The target is a 4'-phosphopantetheinyl transferase superfamily protein from Cytophagia, possibly just one domain of it: MPQISSKSFALSPASLQGMIWEITEDLPFFQTFPENWTTKKDLEIVSQKTLESSAARFCLWSLCQQITVGPWDLRKDDRNRPYFDQADYHISLSHSFPYVAAAISHKMPVGIDLERFGRNVEKIGPRFLSAEEWNRWQNSHADLTKAWTCKEAIYKAMGVPGLSFQQDIQLPPFANNPFEIHVRDKKITVNTEVFEDFACSIAIED

Our starting design is an 81-residue minibinder: SRREERERFEVAKRIAYYALAWLDHFYPGNPELDRLIAEIERARSYEEIISILRRAARAFGRFRPQIEQIIARVERAYRGQ

Let's look at the site. The target offers an aromatic stretch around F29 and F33, a helix carrying F58, W61, S62, Q65 and Q66, and strand residues M19 and W21. The binder's first helix lies across these, using I15, Y18, A19, W22, H25 and F26. Its fourth helix adds Q66, I70, R73 and R76, with the arginines reaching the target's E35.

Every structure and every effect on binding here comes from a computer model, and none from a laboratory test. We compare each variant with the best design so far, which we call the template, and mutations always refer to the binder.

## H25W+R73E

Versus the template, H25W+R73E is predicted to bind far worse. In the template, H25 rests on the target's W21, while R73 hydrogen-bonds to the backbone of the target's T32 and forms a salt bridge with its E35. The variant cannot be placed reliably, so we have no new contacts to read. Glutamate could repel E35, and tryptophan may be too bulky, but we cannot separate the two effects. We keep the starting design.

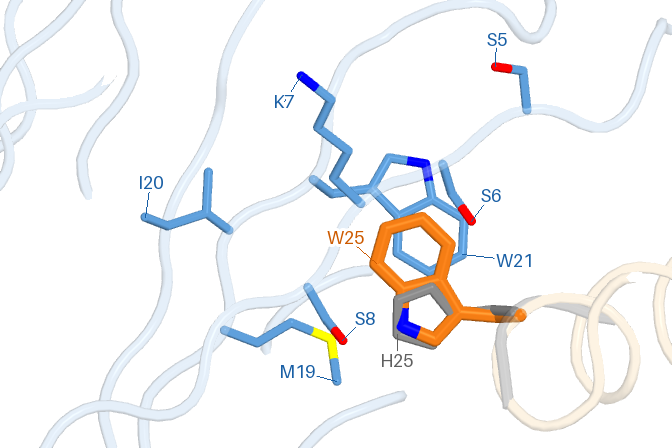
H25W, with the variant overlaid on the earlier pose near target residues S5 to S8 and M19 to W21, showing the old side chain in gray, the new one in orange and the target in blue. Only one of the repeated predictions is pictured each time, with dashes for its possible hydrogen bonds; some don't hold up in repeat predictions, and the text doesn't count them.

## Q66A

The Q66A variant looks like a better binder than the template in the prediction. The binder's glutamine sits on the fourth helix, touching the target's Q65 and hydrogen-bonding to its backbone. Alanine gives up that bond but keeps the contact. A small, helix-friendly side chain may let the surfaces settle together, which could be worth more than a hydrogen bond. Q66A enters the template.

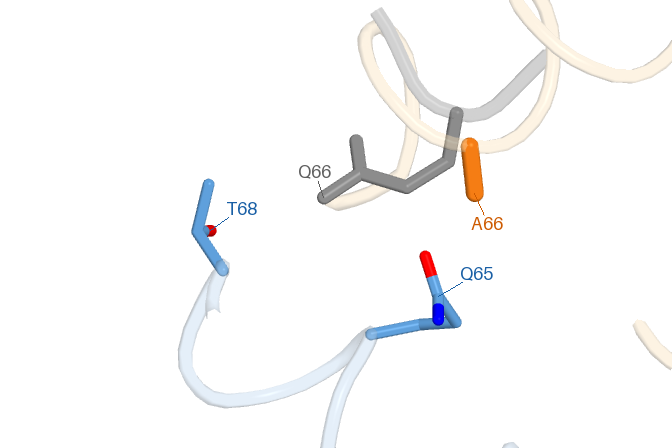
Q66A beside the target's Q65 and T68.

## D24N

For D24N, the computed outcome is positive for binding. Neither aspartate nor asparagine makes lasting contact with the target from this spot on the first helix, so the contacts don't explain the gain. Removing a negative charge might act at a distance or within the binder itself. The template now carries D24N+Q66A.

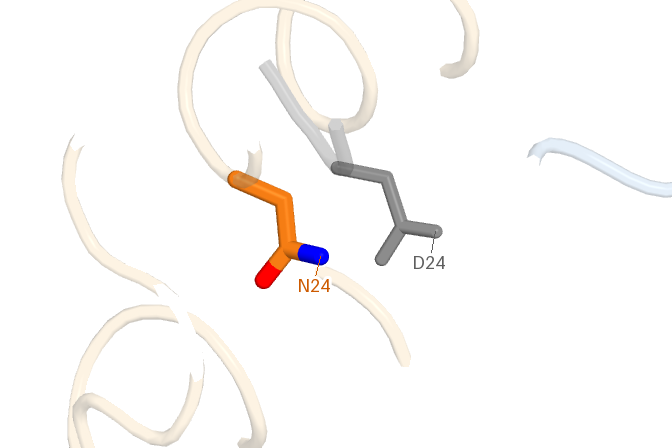
D24N, with no target residue near enough to be drawn.

## A21F

A21F is classed as a mutation predicted to reduce affinity. The alanine, on the first helix, only grazes the target's F29. Phenylalanine leans on that ring and reaches the target's E25 as well. So why doesn't the extra contact help? Perhaps a large, rigid ring crowds this edge of the interface. Alanine stays.

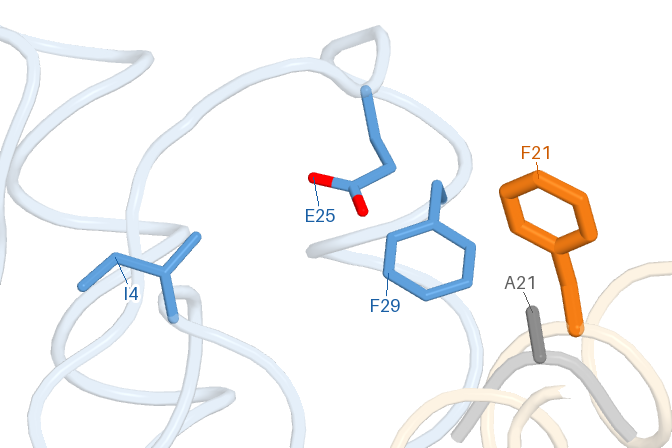
A21F with the target's I4, E25 and F29.

## Q69Y+I70S

Against the target, Q69Y+I70S is expected to perform far worse than the template. Both positions lie on the fourth helix, where Q69 just brushes the target's P71 and I70 rests against its F33. The model finds no convincing arrangement for the variant. A small polar serine would cover that aromatic ring poorly, though the new tyrosine could also be responsible. We take neither mutation forward.

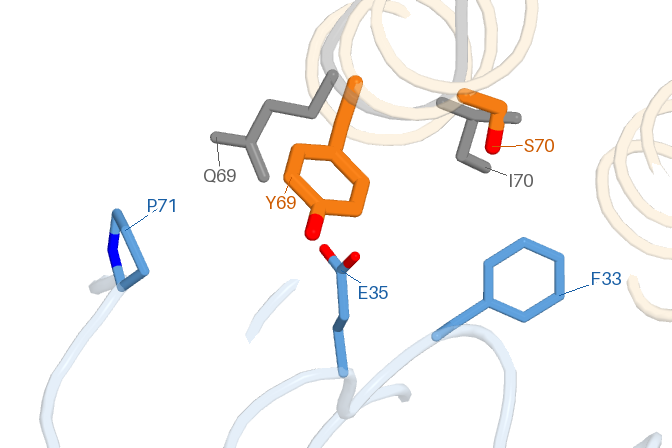
Q69Y+I70S, overlaid on the earlier pose near the target's F33, E35 and P71.

## A21D+F26W

Compared with the template, A21D+F26W is predicted to bind much more weakly. Aspartate touches the target's M1 in place of alanine's faint contact with F29. Tryptophan keeps phenylalanine's partners on the target, M19 and Q66, and adds Q3, which the binder's H25 now meets too.

Meanwhile, the binder's loop residue F63 loses the target's Q66. The larger ring may disturb its neighbors, or the new charge may be unwelcome, and this pair cannot tell us which. The template is unchanged.

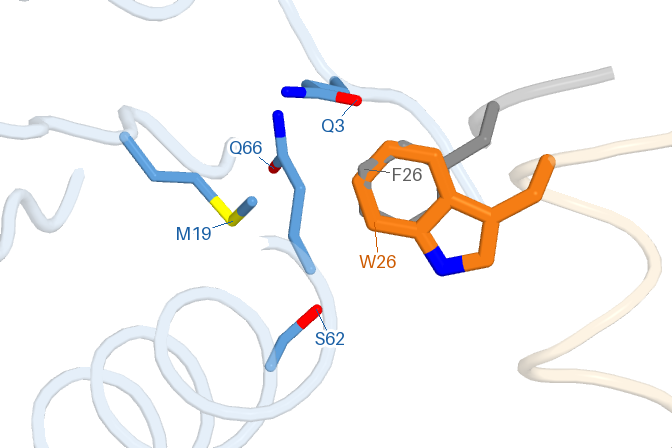
F26W among the target's Q3, M19, S62 and Q66.

## A66Y

In the model, A66Y looks like a far worse binder than the template. Alanine sits against the target's Q65, and with tyrosine there, no dependable complex emerges. Recall that shortening this side chain from glutamine helped. Both results suggest that space is tight, so we keep alanine.

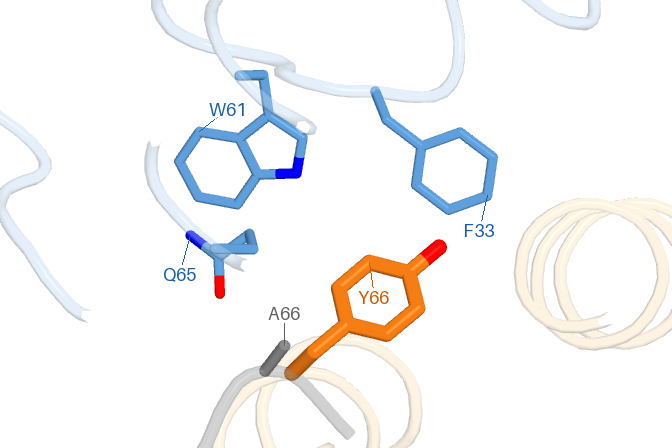
A66Y near the target's F33, W61 and Q65.

## F63Q

The computed effect of F63Q on binding is negative. From its loop, the binder's phenylalanine lies across the target's Q65 and Q66. Glutamine replaces that packing with a hydrogen bond to the target's Q66. We might expect polar partners to suit one another, but glutamines also offer flat amides and methylene groups, which a ring may cover more profitably. F63 remains.

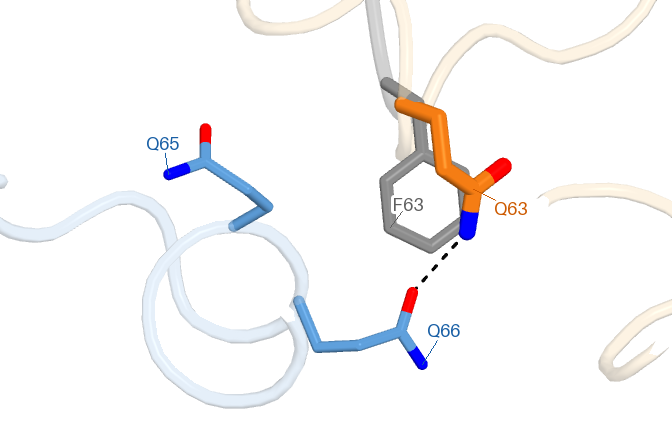
F63Q next to the target's Q65 and Q66.

## R14L

R14L falls among the mutations predicted to lower affinity. Neither side chain engages the target consistently from this position on the first helix, so the contacts offer no explanation. Like D24N, it changes the binder's charge, but in the opposite direction, and an indirect electrostatic effect is one possibility. We retain arginine.

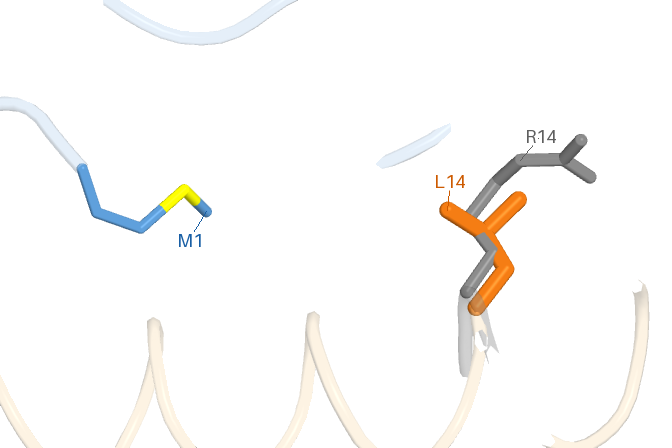
R14L with the target's M1.

## A66Q

Against the target, A66Q is modelled to perform far worse than the template. It restores the original glutamine, now alongside D24N. The hydrogen bond to the backbone of the target's Q65 returns, but the binder's F63 loses its contact with that same residue. We can infer that the longer side chain interferes with F63, which again suggests a need for something small. Alanine keeps its place.

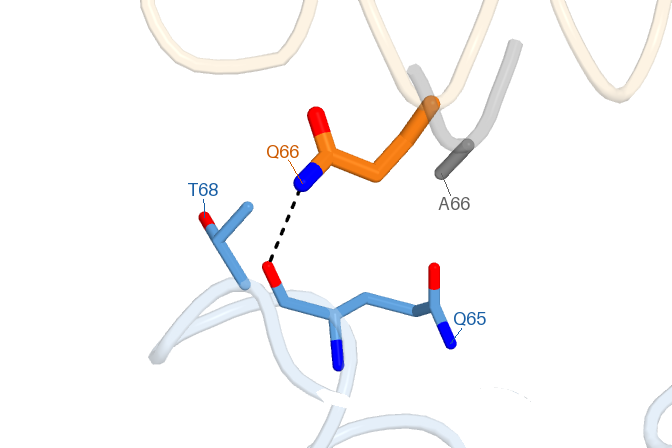
A66Q beside the target's Q65 and T68.

## A21L

Versus the template, A21L is predicted to bind about equally well. Leucine, like alanine, only skims the target's F29. Its added hydrophobic surface apparently finds little to cover, yet it avoids the penalty we saw with phenylalanine. We don't adopt it.

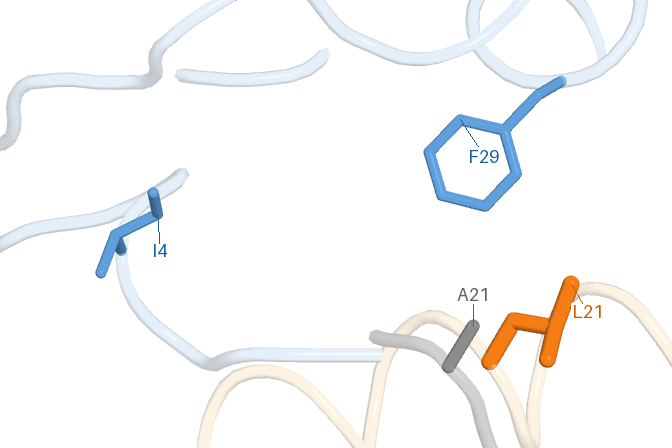
A21L near the target's I4 and F29.

## Y17M+P65R

The Y17M+P65R variant looks like a better binder than the template, as modelled. On the first helix, tyrosine has only a glancing contact with the target's M1, and methionine has no persistent partner. On the fourth helix, proline makes no regular contact, whereas arginine lies against the target's T68 and hydrogen-bonds to the backbone of its G70.

Arginine has the length and the hydrogen-bond donors to reach that loop, which makes it a plausible source of the gain. Still, neither mutation is tested alone, so the credit belongs to the pair. Both join the template.

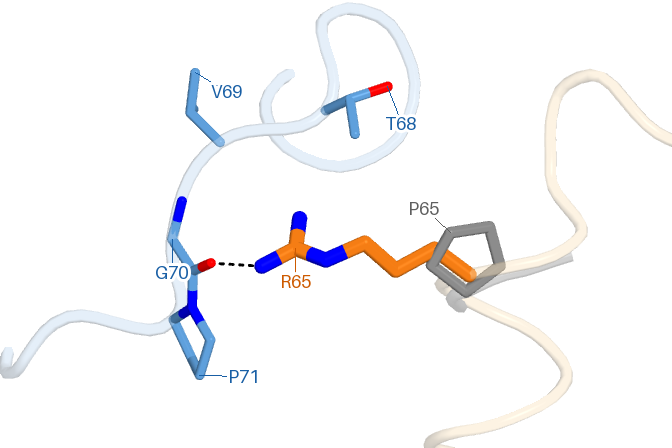
P65R by the target's loop of T68, V69, G70 and P71.

## A21Q

For A21Q, the computed outcome is essentially flat for binding. Glutamine reaches the target's M1 and meets its F29 more fully than alanine does. As with leucine, a flexible, uncharged side chain seems to be accommodated, and again, touching more of this edge brings no clear benefit. The template keeps A21.

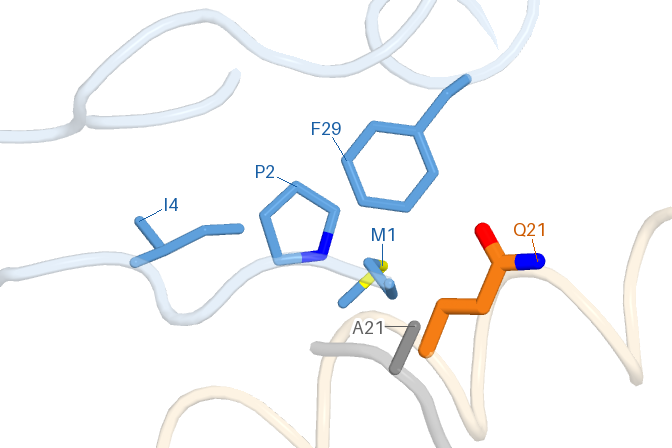
A21Q with the target's M1, P2, I4 and F29.

## A21K+H25I

A21K+H25I is classed as strongly reducing predicted affinity. Lysine meets the target's M1 instead of F29. In the current template, H25 touches the target's S6, K7, S8 and W21 and hydrogen-bonds to the S6 backbone. Isoleucine keeps W21 and picks up F58, but lets go of the S6 to S8 loop.

The changes spread. The binder's Y18 gains a hydrogen bond to the target's D26, its W22 reaches F33, and its F26 exchanges M19 for S62. The binder's I15 and F63 lose the target's F33 and Q66, respectively. Isoleucine's inability to form a side-chain hydrogen bond may matter, though lysine could contribute too. We leave both behind.

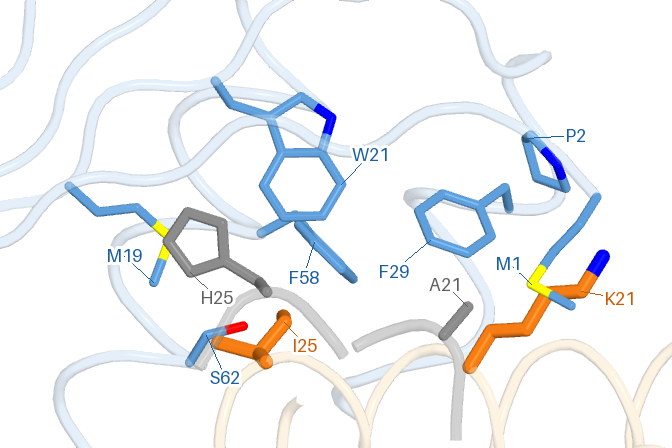
A21K+H25I among the target's M1, P2, M19, W21, F29, F58 and S62.

## R73Y

Against the target, R73Y is predicted to perform far worse than the template. Arginine lies along the target's T32 and E35, hydrogen-bonding to the backbone of the former and pairing with the charge of the latter. Tyrosine retains just a slight touch on T32.

The whole binder shifts. Its I15 moves from the target's F33 to P28 and F29, and its Y18 loses P28 and T32. A new salt bridge from the binder's R14 to the target's D26 evidently doesn't compensate. With this mutation isolated, we can infer that R73 helps hold the binder in position, and we keep it.

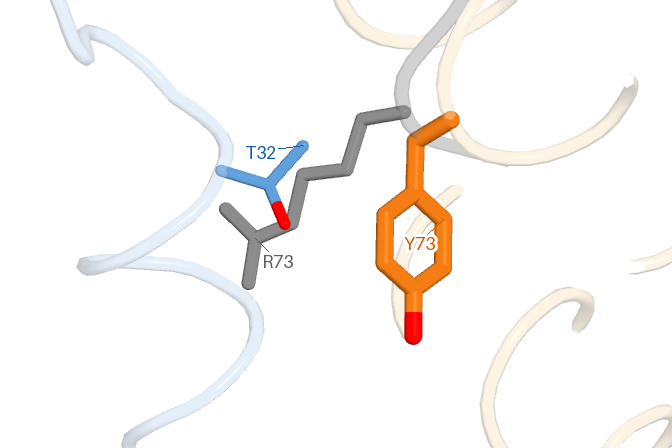
R73Y near the target's T32, with the old binder overlaid on the new pose.

## The resulting design

The best design carries Y17M+D24N+P65R+Q66A. It is predicted to bind far better than the start, with a confidently modelled interface.

Here is its sequence: SRREERERFEVAKRIAMYALAWLNHFYPGNPELDRLIAEIERARSYEEIISILRRAARAFGRFRRAIEQIIARVERAYRGQ

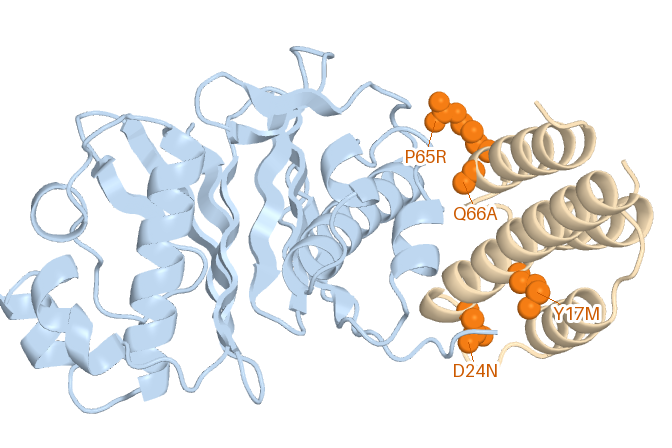
The final complex, with the target in pale blue, the binder in pale orange and the side chains that differ from the start as orange spheres.

## What this target wants

The predictions favor a hydrophobic, aromatic center. The binder's I15, Y18, A19 and I70 gather around the target's F33, with Y18 also covering P28, F29 and T32. The binder's W22 lies against F58, W61 and Q65 and hydrogen-bonds to S62, while its F26 covers M19 and Q66. These roles rest mainly on modelled contacts, since none of these residues is mutated alone.

Around that center, the predictions favor long, positive side chains: R73 and R76 at the target's E35, and R65, introduced with M17, at its T68 to G70 loop. They also favor keeping H25, a polar ring that reaches the target's S6 backbone. By the target's Q65 and Q66, they prefer an aromatic ring at binder position 63 and a small alanine at 66. Away from direct contact, N24 and R14 are preferred, for reasons that remain uncertain.

Binder position 21 tolerates alanine, leucine or glutamine, but the predictions argue against phenylalanine there, and charges appear only in pairs that fare poorly. Above all, they advise against enlarging position 66 or giving up R73, and against trading the packing of F63 for a hydrogen bond.